# Remodelling an antibody interface on an IS150 InsJ-like helix-turn-helix protein

The target is the insertion element IS150 protein InsJ-like helix-turn-helix domain-containing protein, or possibly one domain of it. The binder is an antibody Fv, a heavy-chain and a light-chain variable domain. Residues are numbered sequentially along each chain. Structures and binding effects alike are computed by a model, not measured.

Target sequence: MEKPTNQQYSFEIKKEVAERHRAGETAMDLAREFGLSSEQLVRAWSWKWRKGGDEALKPKPKGRPKGSVAPKPLSEEEKLRRQIARLEAENAYLKNCGT

Starting design: VH: QVQLQQSGAELVKPGASVKLSCKASGYTFTSGLMYWVKQRPGQGLEWIGEIRPENGETNFNEKFKSKATLTVDKSSSTAYMQLSSLTSEDSAVYYCTRYVDTWYWGQGTLVTVSA VL: DIQMTQSPASLSVSVGETVTITCRASENKDGDVAWYQQKQGKSPQLLVYANAALEDGVPSRFSGSGSGTQYSLKINSLQSEDFGSYYCQHEANYILTFGGGTKLEIK

The two are predicted to dock like this:
Amino acid sequence: MEKPTNQQYSFEIKKEVAERHRAGETAMDLAREFGLSSEQLVRAWSWKWRKGGDEALKPKPKGRPKGSVAPKPLSEEEKLRRQIARLEAENAYLKNCGT
Amino acid sequence: QVQLQQSGAELVKPGASVKLSCKASGYTFTSGLMYWVKQRPGQGLEWIGEIRPENGETNFNEKFKSKATLTVDKSSSTAYMQLSSLTSEDSAVYYCTRYVDTWYWGQGTLVTVSA
Amino acid sequence: DIQMTQSPASLSVSVGETVTITCRASENKDGDVAWYQQKQGKSPQLLVYANAALEDGVPSRFSGSGSGTQYSLKINSLQSEDFGSYYCQHEANYILTFGGGTKLEIK
Repeated sequence: MEKPTNQQYSFEIKKEVAERHRAGETAMDLAREFGLSSEQLVRAWSWKWRKGGDEALKPKPKGRPKGSVAPKPLSEEEKLRRQIARLEAENAYLKNCGT
Repeated sequence: QVQLQQSGAELVKPGASVKLSCKASGYTFTSGLMYWVKQRPGQGLEWIGEIRPENGETNFNEKFKSKATLTVDKSSSTAYMQLSSLTSEDSAVYYCTRYVDTWYWGQGTLVTVSA
Repeated sequence: DIQMTQSPASLSVSVGETVTITCRASENKDGDVAWYQQKQGKSPQLLVYANAALEDGVPSRFSGSGSGTQYSLKINSLQSEDFGSYYCQHEANYILTFGGGTKLEIK
């Protein structure tokens, strides 16, 4: 099965990343754990969430985006691949901590 | 349709206090932060402080901690800023502003402190 | 609270030029910088946030960079609609500080 060509992140992922970044986890560690394309995404989501809460992380209202590059929804396969990467990172962390 | 409607212009004497309002509509008032910004005529922007409407928590620019008091009324979706012990240095336009999917700004409230 | 020193205070340039506006934080707080444009008589508009994230709808000729104490906004190939005032805003530990502003005028 081919890997999706466009990357979009769910509200739930954005919120968890933003919450943990605001709680003190670094952007680099979060980007690595969640398989994000850069730590800049962590900083951007954190910034928006702090200022506007959950609404700031949700997709713009559906309808006709006027030539904007609206975030495209992740395919089900891409969502699962990212969840697997996240869980694999967590397992490696827990294994290294000896738990 | 996110809107921030601010109260009208104020002409006040030195030493008085004034309470400015910012009525919000078109979004979930308790989600995120409301900011207050000062801009003197022809000058730059100064952050005054922020309030989280959900719980009333505030953070202030140190310069304004003793000058400004921020409150909210969740039932009317209105934010308030009280400015105390007014001087001519407090003459400015005051904005409320809120990020939702972009920044939304109130129209500003002009406060003029004149003897 | 930190101080943000924004430079230059004003700049007279022609359409098509590339400009760089800088902000220096008085200390390293590992904070985030945002950049705003303000046209005469209008509210500020966000250009860049979280140091380098471009706000939706902002032309790609705008870019932000920096970390620690040094931050920059770069405008490539200035357009006539880019003239106005620019402000940086630093945020760390729940404290926001605006720079003094840069007035960008047509030469």

The starting design sits on a basic, partly aromatic helical surface. Heavy-chain Tyr99 and Trp103 pack around target Trp47 and Lys51, while heavy-chain Tyr35 and Glu50 engage target Arg50. Light-chain Leu46 and Tyr49 cover the other side of Trp47. Light-chain acids surround this core: Asp30 and Asp32 face target Arg43, Asp56 faces Lys60, and Glu91 faces Arg50 and Lys51. This design is the first incumbent.

## 1. Light-chain Asp56→Asn

With this CDR-L2 mutation, the design is predicted to bind about as tightly as the incumbent, which stays in place. Asp56 forms a salt bridge with target Lys60 and packs against it; Asn56 only grazes that lysine. Asparagine is similar in size but uncharged, so this one charge pair probably contributes little.

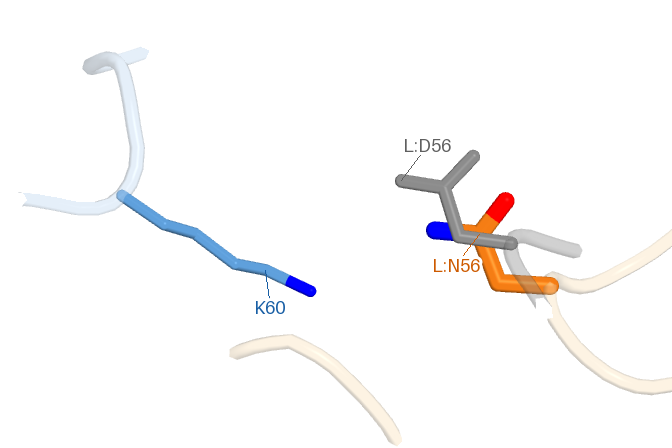
Light-chain Asp56→Asn near target Lys60, with the old side chain gray, the new one orange and target residues blue. Here and below, any dashes link polar atoms that lie close in one sampled model; a bond that most other predictions lack is treated as absent in the text.

## 2. Light-chain Tyr49→Trp

The design is predicted to bind more weakly, and the incumbent is kept. Framework Tyr49 packs on target Ala44, Trp47 and Lys48 and hydrogen-bonds to Lys48. For Trp49 the model gives no reliable placement, so its contacts cannot be read. The larger side chain may simply be too bulky for this spot.

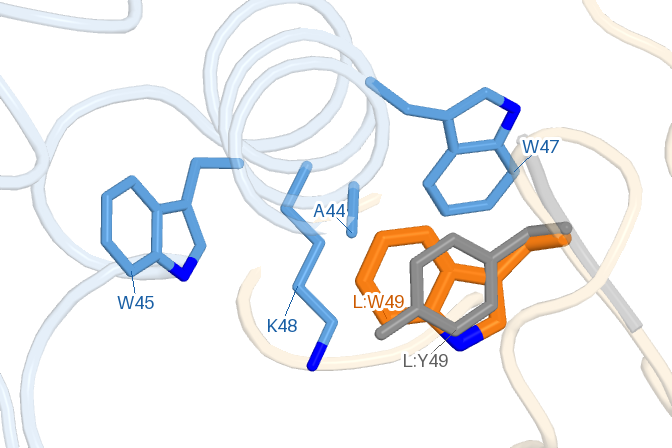
Light-chain Tyr49→Trp, laid onto the earlier pose, near target Ala44, Trp45, Trp47 and Lys48.

## 3. Heavy-chain Ser31→Met/Tyr99→Phe

Together these mutations leave predicted binding about level, and the incumbent stands. In CDR-H1, Ser31 hydrogen-bonds to the backbone of target Gly52 and Asp54; Met31 instead packs on Gly53 and Glu55. In CDR-H3, Phe99 keeps the packing of Tyr99 on Trp47, Lys48, Lys51 and Ala56. The pose shifts, and heavy-chain Thr28 loses its hydrogen bonds to Glu55. The retained aromatic ring may explain the tolerance at position 99, but the pair cannot exclude offsetting effects.

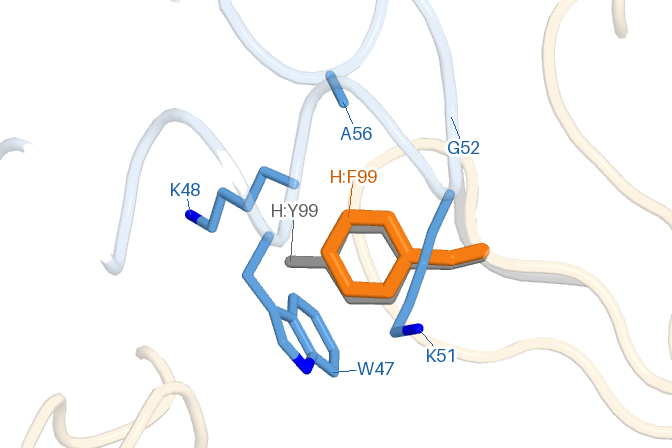
Heavy-chain Tyr99→Phe near target Trp47, Lys48, Lys51, Gly52 and Ala56, with the old binder laid onto the new pose.

## 4. Light-chain Ala53→Val

Predicted binding is about the same, so the incumbent does not change. Ala53, in CDR-L2, lies loosely beside target Gln40 and Ala44. The larger Val53 packs on Ala44, but the backbone hydrogen bond from neighbouring light-chain Ala50 to Gln40 disappears. The extra nonpolar contact is probably too small to matter much.

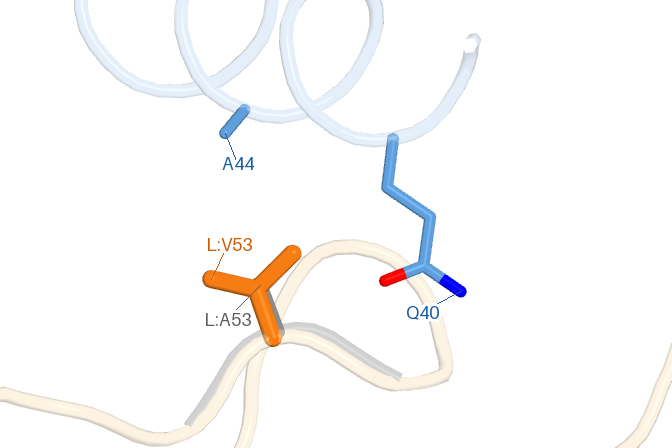
Light-chain Ala53→Val near target Gln40 and Ala44, with the old binder laid onto the new pose.

## 5. Light-chain Asp30→Thr

The design is predicted to bind about as tightly as the incumbent, which is retained. Asp30, in CDR-L1, pairs its negative charge with target Arg43, whereas uncharged Thr30 finds no lasting partner. The pose also shifts, and light-chain Asp32 loses its own salt bridge to Arg43. The Arg43 charge pairs therefore look dispensable in this model.

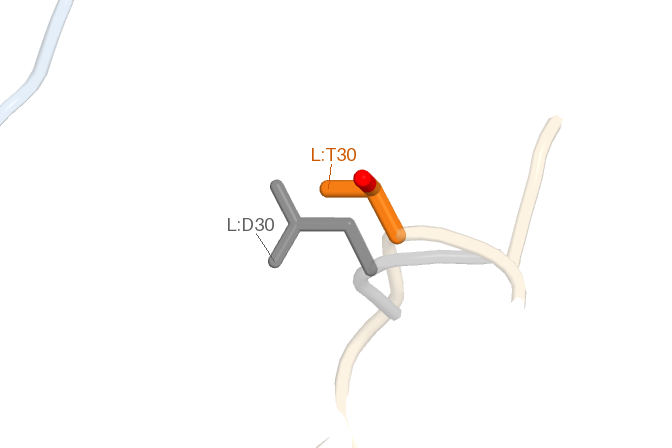
Light-chain Asp30→Thr, with the old binder laid onto the new pose and no target residue close enough to be drawn.

## 6. Heavy-chain Glu50→Tyr/Light-chain Glu91→Ile

This pair is predicted to bind far more weakly; the incumbent remains. Glu50, in CDR-H2, forms a salt bridge with target Arg50. Glu91, in CDR-L3, reaches both Arg50 and Lys51. Neither replacement receives a trustworthy modelled position. Both mutations remove negative charge from a strongly basic patch, a likely reason for the loss, though this design cannot divide the blame.

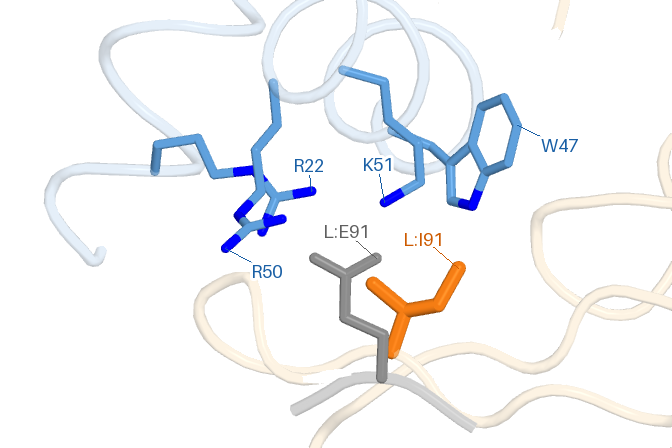
Light-chain Glu91→Ile, laid onto the earlier pose, near target Arg22, Trp47, Arg50 and Lys51.

## 7. Heavy-chain Ser31→Ala

Predicted binding is again about equal, and the incumbent holds its place. Ala31 cannot make the side-chain hydrogen bonds that Ser31 makes to the backbone of target Gly52 and Asp54, and it only skims Gly52. The pose shifts, with heavy-chain Thr28 also losing its bonds to Glu55. These polar contacts at the edge of CDR-H1 seem to add little.

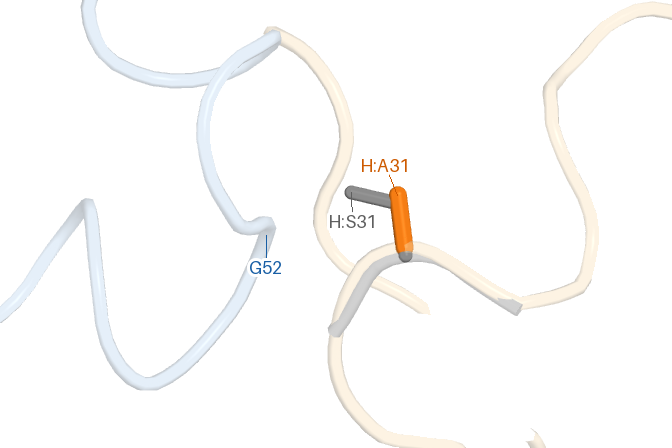
Heavy-chain Ser31→Ala near target Gly52, with the old binder laid onto the new pose.

## 8. Heavy-chain Leu33→Asn

The design is predicted to bind more tightly and becomes the incumbent, so Asn33 is carried forward. Leu33, in CDR-H1, packs on target Arg50 and shares a backbone hydrogen bond with Lys51; Asn33 makes only slight contact with either. Elsewhere, light-chain Glu91 gains a salt bridge with Arg22, while heavy-chain Tyr35 loses its hydrogen bond to Lys51. The new charge pair may help, but the local contacts of Asn33 do not explain the gain.

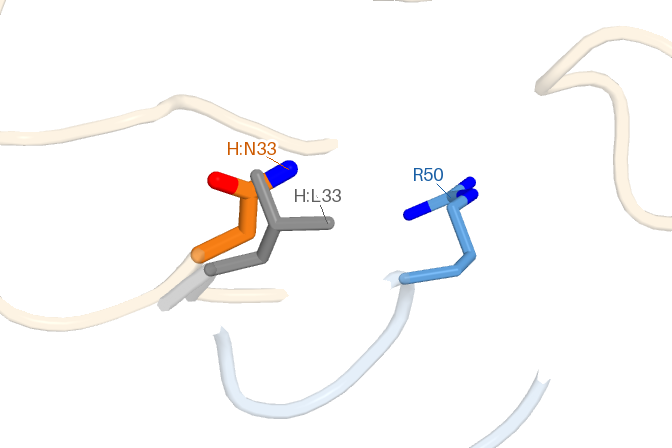
Heavy-chain Leu33→Asn near target Arg50, with the old binder laid onto the new pose.

## 9. Heavy-chain Tyr35→Asn

The prediction is for weaker binding, and the Asn33 design stays the incumbent. Tyr35, in CDR-H1, hydrogen-bonds to target Arg50 and packs on Lys51. Asn35 holds onto neither, and the pose shifts. Asparagine is polar but smaller and lacks an aromatic ring, so the loss of packing probably contributes.

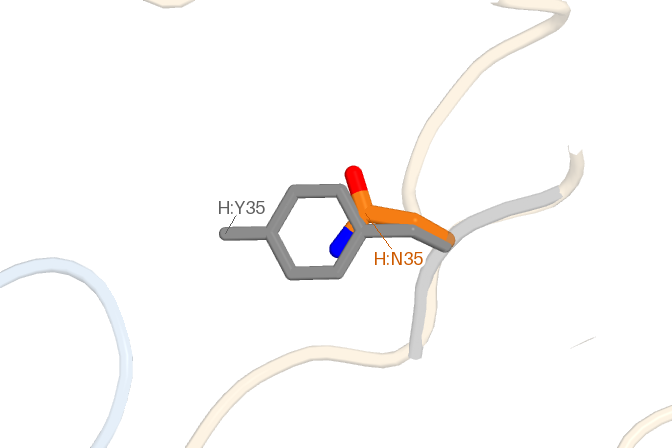
Heavy-chain Tyr35→Asn, with the old binder laid onto the new pose and no target residue close enough to be drawn.

## 10. Light-chain Glu91→Ser

This design is predicted to bind far more weakly, leaving the incumbent untouched. Glu91 now bridges to target Arg22, Arg50 and Lys51 and packs on Arg50. Ser91 is short and uncharged, and the model cannot place it with confidence. Losing a negative charge amid three basic residues is the likely cause, and here the mutation stands alone.

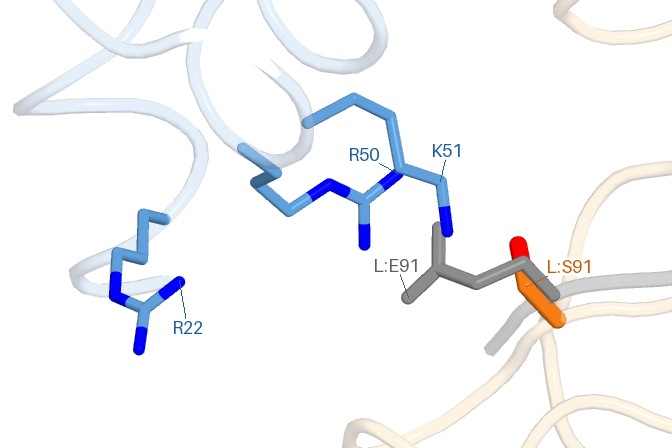
Light-chain Glu91→Ser near target Arg22, Arg50 and Lys51.

## 11. Heavy-chain Tyr104→Trp

The design is predicted to bind more tightly and takes over as the incumbent, adding Trp104 to Asn33. Yet neither Tyr104 nor Trp104, in CDR-H3, holds a steady contact with the target. The only listed change nearby is a loss: heavy-chain Ser31 no longer packs on Glu55. The contacts therefore leave this improvement unexplained.

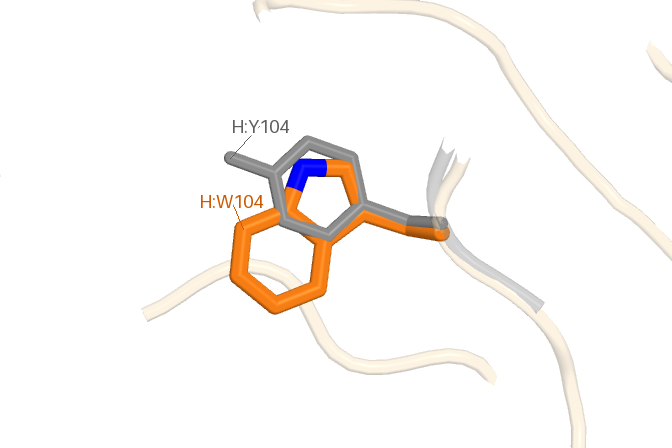
Heavy-chain Tyr104→Trp, with the old binder laid onto the new pose and no target residue close enough to be drawn.

## 12. Light-chain Tyr94→Asp/Leu96→Asp

Predicted binding is tighter, and this design becomes the incumbent, carrying both aspartates forward. In CDR-L3, Tyr94 packs on target Arg50; Asp94 keeps that packing and adds salt bridges to Arg22 and Arg50. Leu96 has only marginal contact with Arg50 and Lys51, whereas Asp96 pairs with Lys51. Light-chain Glu91 gives up its Lys51 bridge, and heavy-chain Trp104 now packs on Gly67. Added negative charge suits this basic patch, although the two mutations' shares remain unknown.

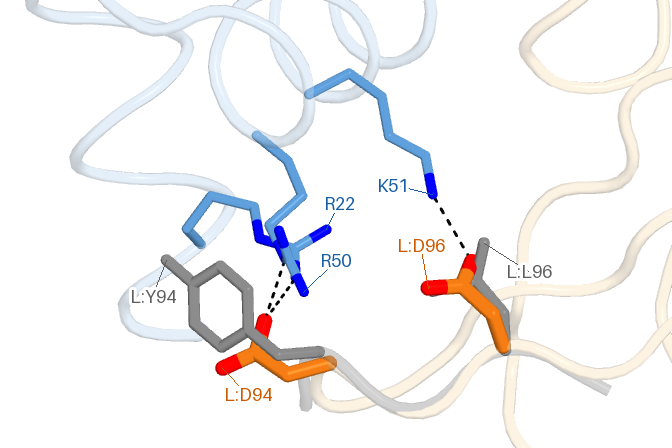
Light-chain Tyr94→Asp/Leu96→Asp near target Arg22, Arg50 and Lys51.

## 13. Heavy-chain Trp103→Gln

The design is predicted to bind about as tightly, so the incumbent is unchanged. Trp103, in CDR-H3, packs on target Trp47 and Lys51; Gln103 makes little more than passing contact with Trp47. Heavy-chain Tyr35 loses its hydrogen bonds, while Ser31 and Asn33 gain bonds to the backbone of Gly52 and Arg50. Those new polar contacts may offset the lost aromatic packing.

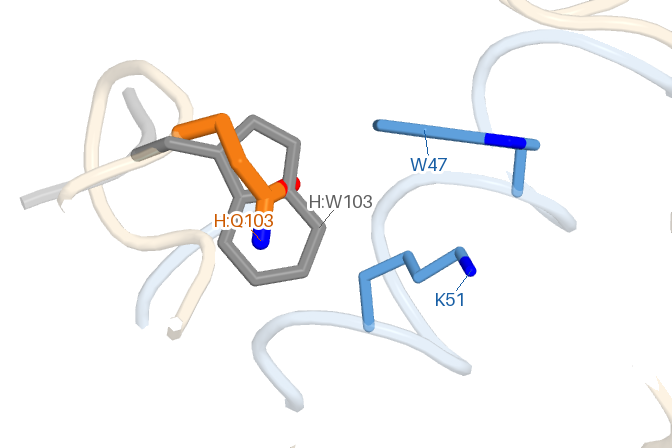
Heavy-chain Trp103→Gln near target Trp47 and Lys51.

## 14. Heavy-chain Tyr35→Glu

Weaker binding is predicted, and the incumbent is kept. Tyr35 packs on target Lys51 and hydrogen-bonds to Arg50 and to the backbone of Lys51. Glu35 replaces all this with a salt bridge to Lys51. Charge alone apparently does not make up for the missing aromatic side chain, in keeping with the result for Asn35.

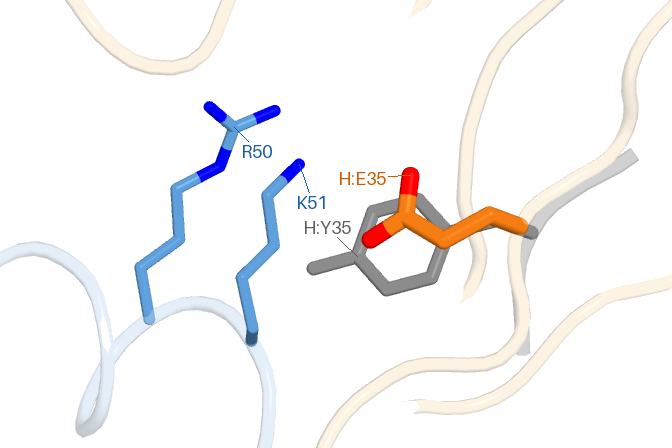
Heavy-chain Tyr35→Glu near target Arg50 and Lys51.

## 15. Heavy-chain Trp104→Ala

Predicted binding is about unchanged, and the incumbent keeps Trp104. That tryptophan packs on target Gly67, Ser68 and Val69, while the much smaller Ala104 touches nothing steadily. The pose shifts, and the light-chain Asp56 bridge to Lys60 is lost as well. The loop packing thus seems to contribute little, and the earlier gain from Tyr104→Trp remains unexplained.

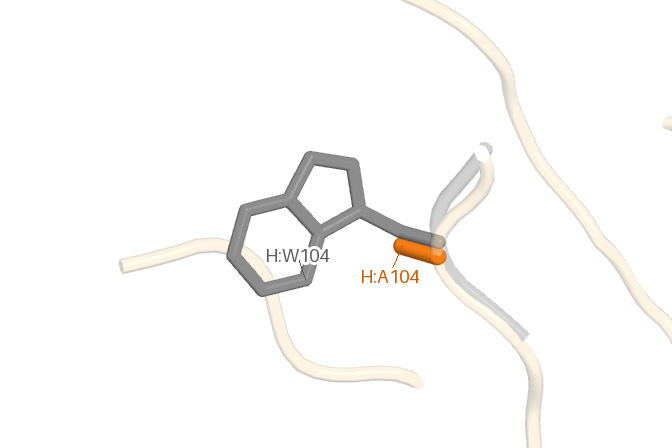
Heavy-chain Trp104→Ala, with the old binder laid onto the new pose and no target residue close enough to be drawn.

## 16. Light-chain Ala53→Gly

The design is predicted to bind about as tightly as the incumbent, which again stays. Ala53 lies lightly against target Gln40 and Ala44; Gly53 keeps only a faint contact with Gln40. Since there is little side-chain contact to lose, the small effect is unsurprising.

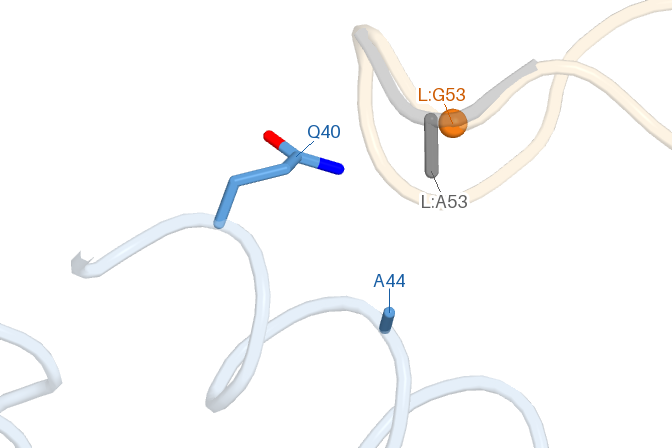
Light-chain Ala53→Gly near target Gln40 and Ala44.

## The final design

The last incumbent is the best design overall. It carries heavy-chain Leu33→Asn/Tyr104→Trp and light-chain Tyr94→Asp/Leu96→Asp, and is predicted to bind far more tightly than the starting design.

Final design: VH: QVQLQQSGAELVKPGASVKLSCKASGYTFTSGNMYWVKQRPGQGLEWIGEIRPENGETNFNEKFKSKATLTVDKSSSTAYMQLSSLTSEDSAVYYCTRYVDTWWWGQGTLVTVSA VL: DIQMTQSPASLSVSVGETVTITCRASENKDGDVAWYQQKQGKSPQLLVYANAALEDGVPSRFSGSGSGTQYSLKINSLQSEDFGSYYCQHEANDIDTFGGGTKLEIK

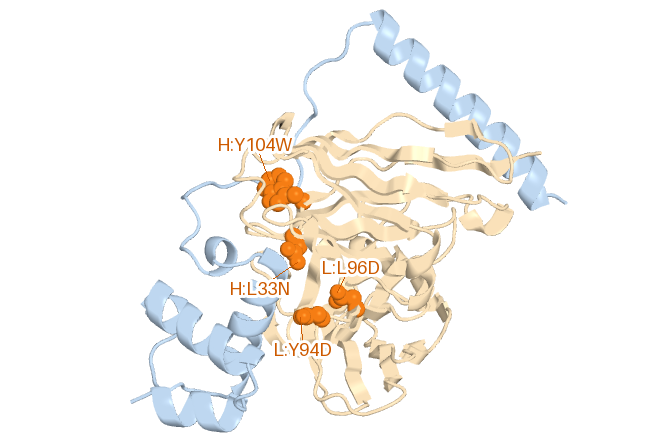
The whole final complex, with the target pale blue, the binder pale orange and the side chains that differ from the start shown as orange spheres.

## What this target wants from a binder

The predictions favor a negatively charged CDR-L3 against target Arg22, Arg50 and Lys51. Light-chain Glu91 is the clearest requirement: serine alone is predicted to be far worse, and isoleucine fails as part of a pair. Aspartates at light-chain 94 and 96 help together, with their separate shares unresolved. Heavy-chain Glu50 also faces Arg50, but was changed only alongside Glu91, so its importance is unproven.

Beside this charge, the model favors tyrosine at heavy-chain 35, where neither asparagine nor glutamate suffices, and at light-chain 49, where tryptophan does worse. Heavy-chain 33 favors asparagine over leucine, for reasons the contacts leave open.

Other positions look forgiving. Light-chain 53 accepts glycine or valine, heavy-chain 31 accepts alanine, and charge at light-chain 30 or 56 appears dispensable. Heavy-chain Trp103 and Trp104 can each be replaced in the later design without a clear predicted cost. The main things to avoid are removing the acid at light-chain 91 and trading away the tyrosine at heavy-chain 35. Not every salt bridge matters equally: those near Arg50 seem worth more than those at Arg43 or Lys60.